# A helical minibinder against the sensor histidine kinase TodS

The target, TodS from Posidoniimonas corsicana (possibly a single domain of it): MSTLLDYQMSRIATEHAATRTPRVLCIDDDPDIHTSIELALGRYDVAVEHSYYGMQGIVDALGQGPDLIISDVAMPNGDGRYLVENLRRNTATAQTPIIVLSGMRDPAIRSRLLRDGVNAFLPKPVRSTELIRQISEFIELRERDDR

The starting binder, 94 residues long: SKYEYELLFEMVKNPELKKIFFELLDLLANTFEYVRNKGSEAEREKIYKQMDELKAKISKMIEEKNISDKEKIFLTIIFKMVDKSRKKIEKIDQ

Predicted complex (target, then binder):
Amino acid sequence: MSTLLDYQMSRIATEHAATRTPRVLCIDDDPDIHTSIELALGRYDVAVEHSYYGMQGIVDALGQGPDLIISDVAMPNGDGRYLVENLRRNTATAQTPIIVLSGMRDPAIRSRLLRDGVNAFLPKPVRSTELIRQISEFIELRERDDR
Amino acid sequence: SKYEYELLFEMVKNPELKKIFFELLDLLANTFEYVRNKGSEAEREKIYKQMDELKAKISKMIEEKNISDKEKIFLTIIFKMVDKSRKKIEKIDQ
């Protein structure tokens, strides 16, 4: 009895802890942001996925199941704010951590996004050390063995 | 494409179209869970039924007399996304 339960719990833990590379979805219309995030995360065992529009980000988040979302909400067509609202309304993404990249430091927008469930903010331009520090609050970053 | 995603944002401001979009999002999430966990035949059939029901609803809406060109394109985009999700399931069954 206890040996079978231990086996089942070990198998479940193995599936959640040992076999999965964390997935980060980056949502930004600026290709330089995507390049910066790829470079900052390059030495870590992380799969970085890319969306270039807020509606694409919603679709990709539900279809790919990321462990963390990094998003610019100031995209030109205004769909970034719609992104956060809709990710929080869907149970599949309701608990997914969201870090917002912001070039604007407007306290009112920041306060609204926190109420909508955003977990952290990073200023633009994005600095690698701060990005890595914020990401590590939400997912485990393991360095790649790159011999 | 850029146009397709901008159109999705414009059209979901209409509550009826927003409901269609939310049904798509539910299908995307269910498809991902099925593919990741290699679900049962029963789970697959339930997802296929949801896909068929959404496609039938879209087909009826496209035939409506007062539907705009933008609404048709929106609905066609959703229809194509359902088909892409179905192909993901079909690939795992090979």

The site centers on a target helix bearing M55, I58, V59 and L62. Y53 and Y82 lie toward one end, the G63–G65 turn toward the other, and N86, R89, N90 and A92 along one side. The binder meets this surface mainly through helices 1 and 2.

All structures and binding effects described here are inferred by computation, not observed. Each design is made from, and compared with, the best so far, called the template.

## Helix 2 and the hydrophobic center

The run begins with A29G+D69E+K84V. Binder A29 grazes target L62 and A92, while the other two have no lasting contact. The design is predicted to bind about as well as the template, which stays. G29 keeps the same light touch, so the methyl group seems dispensable.

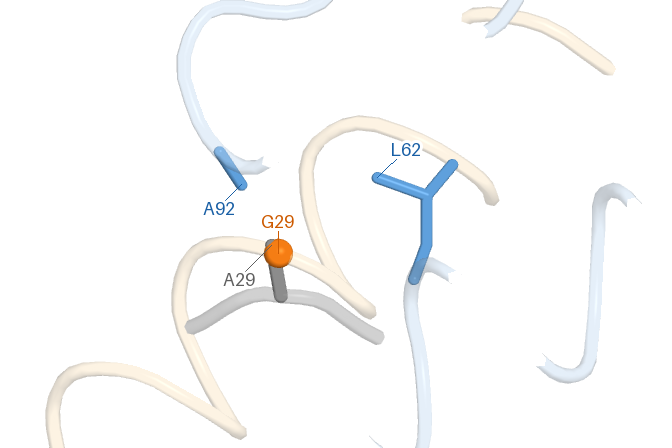
A29G beside target L62 and A92, with the old side chain gray, the new one orange and target residues blue. In every panel, a dashed line is a polar contact in that particular model; the text follows the consensus of the predictions, so the two can differ.

In F9N+L28S+F32L, binder F9 gives up its place against target M55, G78, D79 and Y82, L28 against V59 and L62, and F32 along G63–G65. A much weaker binder is expected, with no reliable docking. Small polar groups at 9 and 28 probably leave too much greasy surface uncovered.

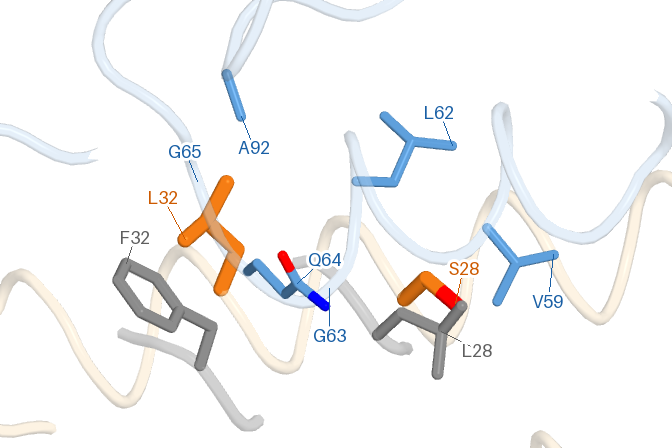
F32L and L28S near target V59, L62, G63–G65 and A92.

F22K+L25A+A29F stays within helix 2, where F22 rests on target N86, L25 on I58 and L62, and A29 just reaches L62 and A92. It is predicted to bind far worse and finds no convincing position. Alanine may leave a cavity, phenylalanine may crowd position 29, and lysine brings positive charge toward target R89.

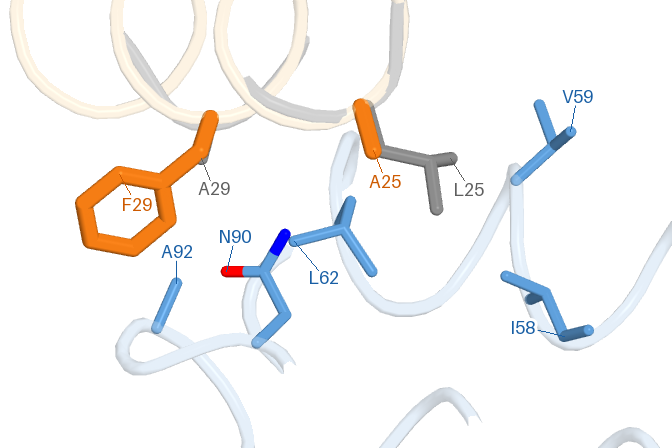
L25A and A29F, overlaid on the template's pose, with target I58, V59, L62, N90 and A92.

## Around target M55 and the ends of the site

F9W+V12R+K65P alters binder F9 and V12, which both cover target M55 and Y82, plus a loop lysine without steady contacts. The prediction is for much worse binding, with the placement uncertain. One plausible cause is the long, charged arginine beside a nonpolar patch.

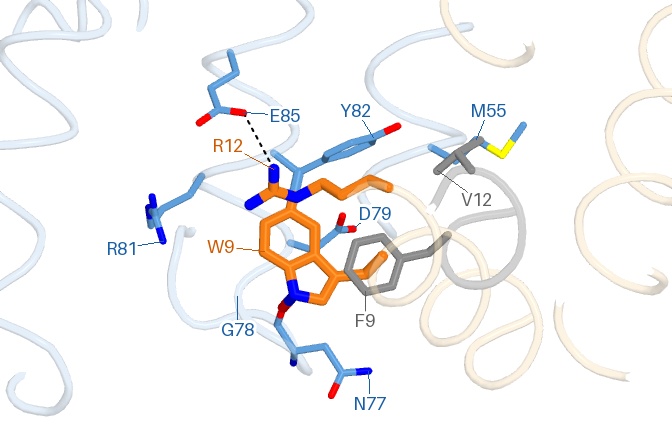
F9W and V12R among target M55, N77–D79, R81, Y82 and E85.

Next comes K18R+L28V+F32Y. Binder K18 sits near the like charge of target R89, L28 covers V59 and L62, and F32 lines the turn. Predicted binding is essentially unchanged, and the template stays. R18 brushes target Y82 and Y32 follows the old ring. V28 keeps L62, but both it and binder M81 lose V59, while A29 settles closer against L62. These conservative swaps appear to preserve enough of the fit.

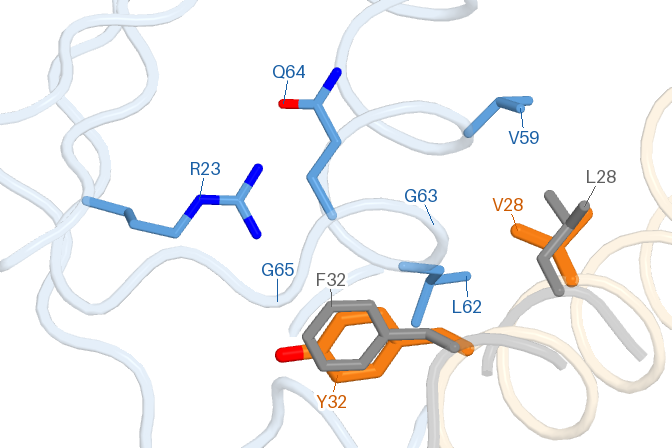
F32Y and L28V with target R23, V59 and L62–G65.

F9H+F21Y+F22E replaces the binder rings that meet the target's M55 patch (F9), its M55, I58 and V59 (F21), and its N86 (F22). This design is expected to be a far weaker binder and has no dependable pose. Burying histidine's nitrogens or tyrosine's hydroxyl against hydrocarbon could be costly, though neither is tested alone.

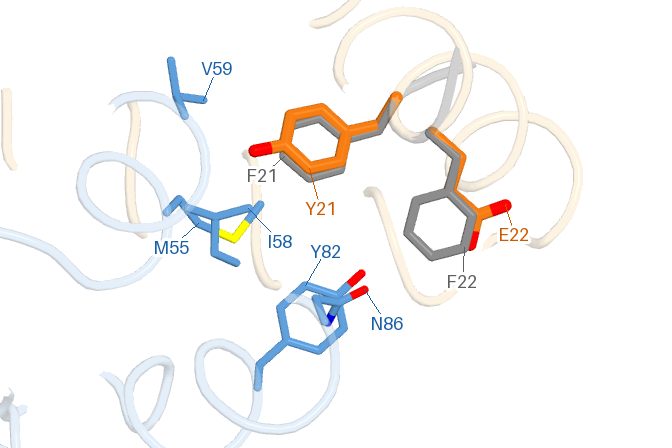
F21Y and F22E, superposed on the template's pose, with target M55, I58, V59, Y82 and N86.

Y5R+L8N+R36I reaches both ends. Binder Y5 lies across target Y53, M55 and Q56, L8 touches M55, and R36 is near the similarly charged R20. Binding is predicted to be much worse, and the complex is poorly defined. Any relief from repulsion is probably outweighed by stripping hydrophobic cover from M55.

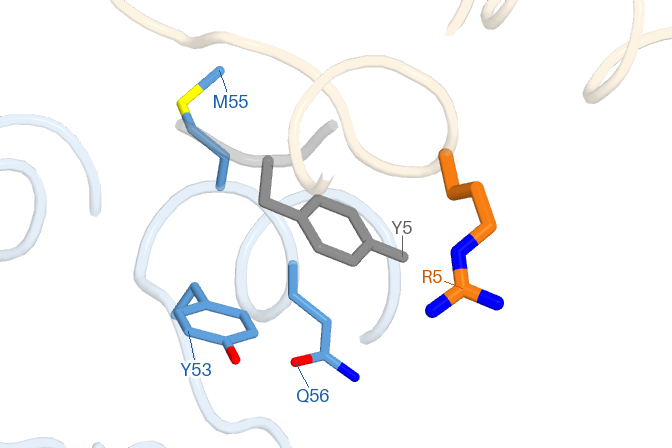
Y5R, placed in the template's pose, with target Y53, M55 and Q56.

## Across helices 1 and 2

With Y5L+F22N+L25F, the binder changes its contacts to target Y53, M55 and Q56 (Y5), N86 (F22), and I58 and L62 (L25). Again a far weaker binder is expected, without a trustworthy pose. Leucine may not span the tyrosine's footprint, and a rigid ring may fit badly at 25.

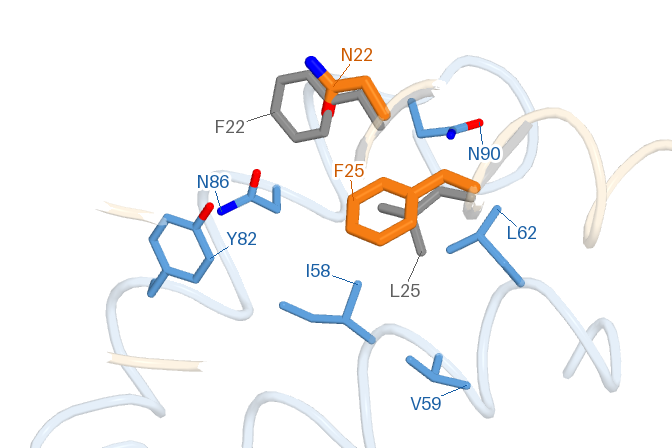
L25F and F22N, overlaid on the template's pose, with target I58, V59, L62, Y82, N86 and N90.

E6S+K18Y+L25E edits binder E6, which skims target N77, along with K18 near R89 and L25 on I58 and L62. The design is predicted to bind far worse, with no settled docking. The likeliest culprit is E25, whose carboxylate would have to shed water to sit against aliphatic side chains.

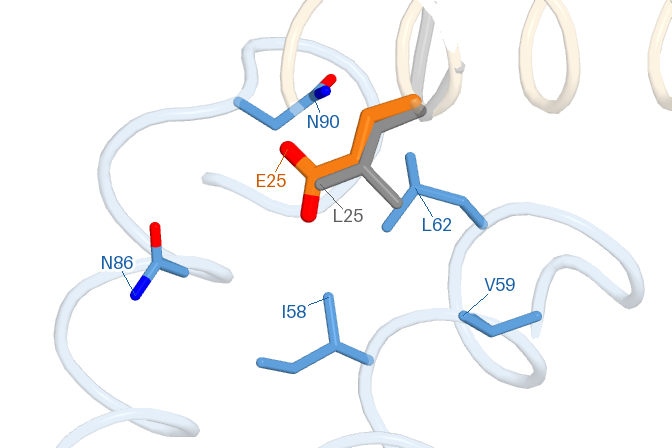
L25E, set into the template's pose, with target I58, V59, L62, N86 and N90.

In E6L+V12W+A29L, the old binder residues lie by target N77 (E6), against M55 and Y82 (V12), and by L62 and A92 (A29). Much weaker binding is expected, and no clear pose emerges. Added bulk at 12 or 29 may hold the helices off the surface.

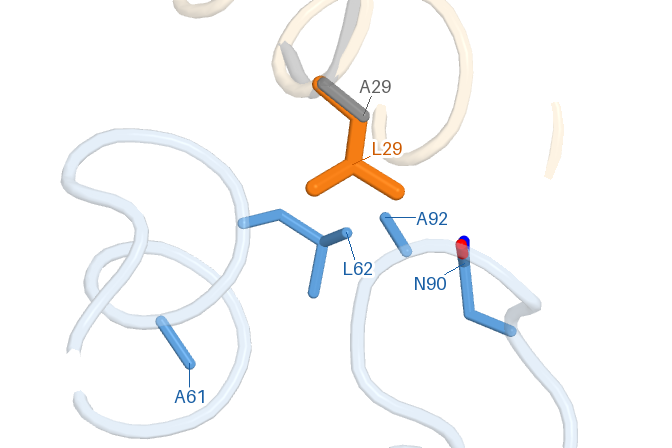
A29L, superposed on the template's pose, with target A61, L62, N90 and A92.

## The turn after target L62

V12Q+A29G+F32S revisits binder V12 on target M55 and Y82, A29 beside L62 and A92, and F32 over G63–G65. It is predicted to bind better and becomes the template, with all three edits carried forward.

S32 hydrogen-bonds to the backbone of target L62 and lies against G63. G29 lightly meets L62, N90 and A92, and Q12 only grazes M55. Further hydrogen bonds appear, from the binder's L25 backbone to target N90, and from binder R36 and K88 to the backbones of G65 and G63. Meanwhile binder L8 loses M55 and F21 loses I58. Smaller side chains plausibly let helix 2 approach the turn's exposed backbone, although no edit can be credited alone.

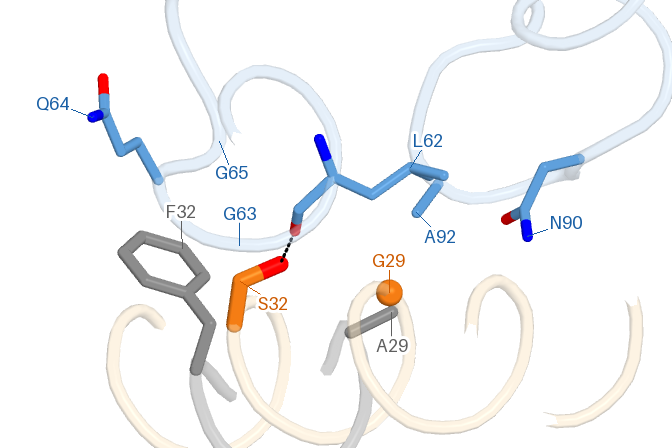
F32S and A29G with target L62–G65, N90 and A92.

F22V+L25V+S32N changes binder F22, now against target R89, L25 on I58 and L62, and S32 with its bond to L62. The result is expected to be a much weaker binder. V22 hardly reaches R89, V25 keeps L62 and the N90 backbone bond but loses I58, and N32 only skims the turn, without serine's hydrogen bond. Each side chain seems to fit less closely than the one it replaces.

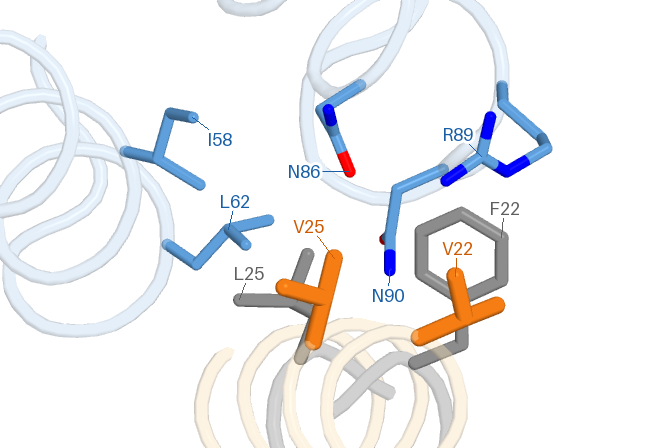
L25V and F22V with target I58, L62, N86, R89 and N90.

## The flank from target Y82 to A92

F9W+F22D+K65P replaces binder F9, here on target M55, G78 and D79, F22 on R89, and the loop lysine. It is predicted to bind neither better nor worse, so the template stands. W9 covers target M55, N77, G78 and Y82, and D22 forms a salt bridge with R89. Binder L8 regains M55 and Q12 meets Y82, but K18 sits near R89's like charge. Since F9W and K65P are tolerated here, V12R looks the likelier problem in their earlier combination, though the template differed.

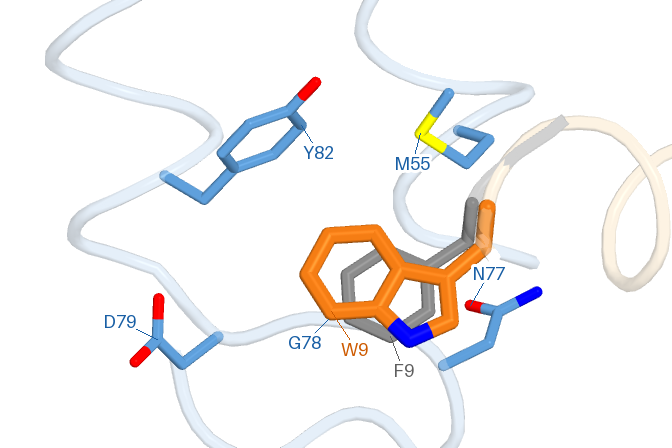
F9W with target M55, N77–D79 and Y82.

K2M+G29W+E33M alters binder K2 on target Y53, G29 near L62, N90 and A92, and E33 on A92. Far worse binding is predicted, and the docking becomes unreliable. Tryptophan probably cannot fit where glycine sat, which agrees with the designs carrying phenylalanine or leucine there.

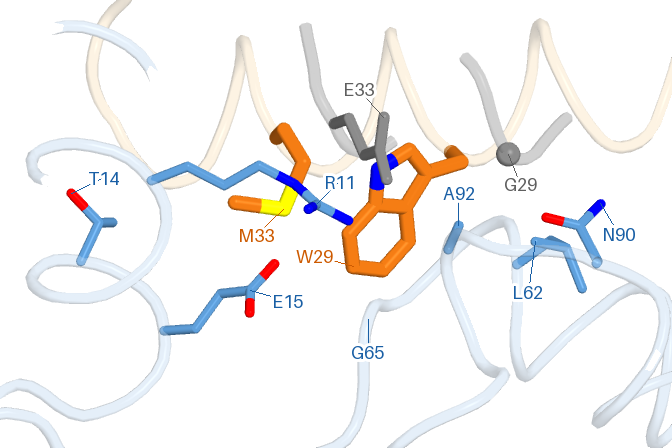
G29W and E33M with target R11, T14, E15, L62, G65, N90 and A92.

In F22D+E33L+K65P, the old binder residues touch target R89 (F22), A92 (E33) and nothing consistently (K65). This design is expected to be a stronger binder, and its three edits pass into the new template.

D22 again pairs with R89, L33 rests on A92, and P65 stays clear of the target. Binder L25 gains N86, while D26 loses a hydrogen bond to N90 and K18 lies near R89. The salt bridge also formed in the F9W design without a net gain, so either leucine suits A92's methyl better than glutamate does, or W9 cancelled a shared benefit.

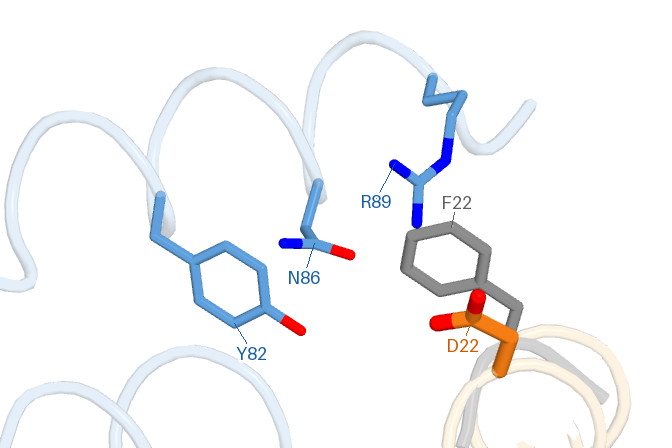
F22D with target Y82, N86 and R89.

## The center and the supporting helices

L25F+K46S+I77L combines two binder positions lacking steady contacts with L25, which touches target I58, L62 and N86 and bonds to N90 through its backbone. It is predicted to bind much worse. F25 keeps those contacts and spreads onto R89 and N90, but binder F21 and L28 both lose V59. The ring may lever helix 2 off the center, though the other edits could affect the fold.

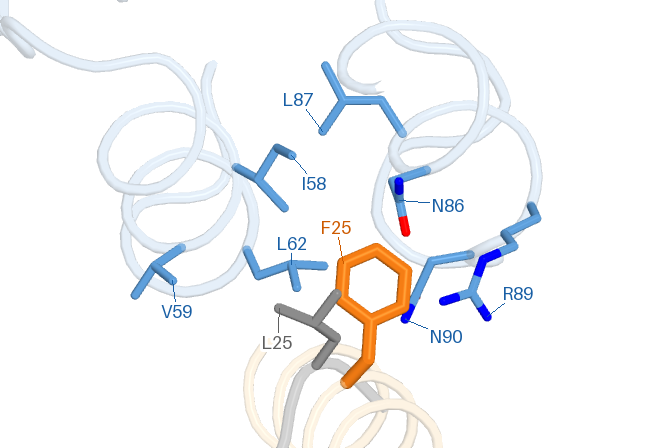
L25F with target I58, V59, L62, N86, L87, R89 and N90.

S1P+K80G+K88R includes binder K88, which hydrogen-bonds to the backbone of target G63. Neither S1 nor K80 makes a lasting contact. A weaker binder is expected, and the template is kept. R88 retains the bond, so the contacts do not explain the decline. Glycine might destabilize helix 4.

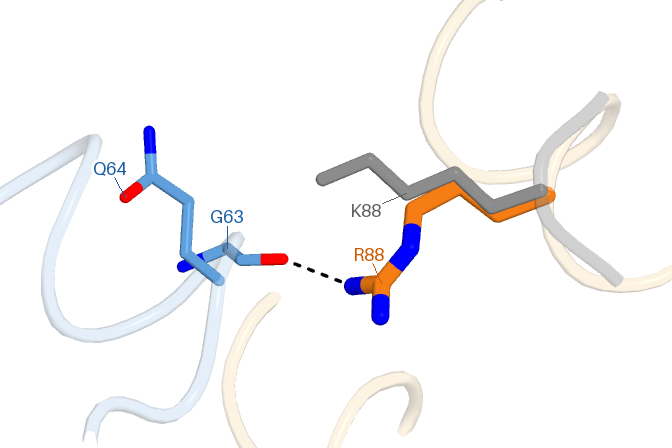
K88R beside target G63 and Q64.

## The complete interface

The best design carries V12Q+F22D+A29G+F32S+E33L+K65P. It is predicted to bind far better than the start, with a confidently modelled interface in which binder Q12 hydrogen-bonds to target Y82.

Its sequence: SKYEYELLFEMQKNPELKKIFDELLDLLGNTSLYVRNKGSEAEREKIYKQMDELKAKISKMIEEPNISDKEKIFLTIIFKMVDKSRKKIEKIDQ

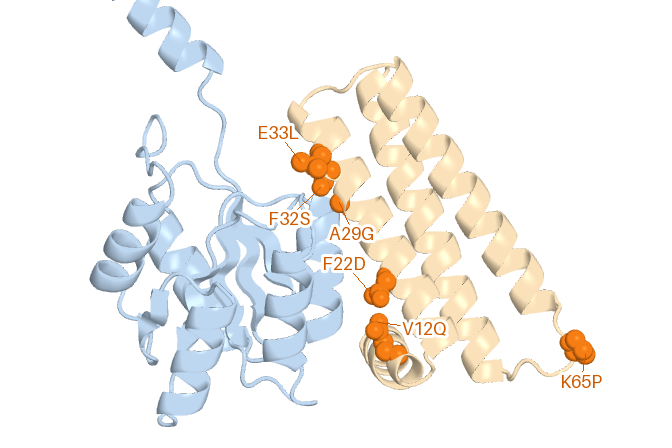
The final complex, with the target pale blue, the binder pale orange and side chains that differ from the start as orange spheres.

The predictions favor a hydrophobic center on the binder: aromatic Y5, F9 and F21 around target M55, L25 against I58 and L62, and L28, backed by M81, over V59. Tryptophan at 9 and valine at 28 can be tolerated, whereas every design that replaces L25 is predicted to bind far worse.

Around that center, they favor glycine or alanine at binder position 29, serine at 32 and lysine at 88 to bond with the target backbone at L62 and G63, glutamine at 12 by Y82, aspartate at 22 opposite R89, and leucine at 33 on A92. These preferences come from grouped edits, so individual shares remain uncertain. The predictions argue against bulk at 29, arginine or tryptophan at 12, and polar or charged replacements in the hydrophobic center.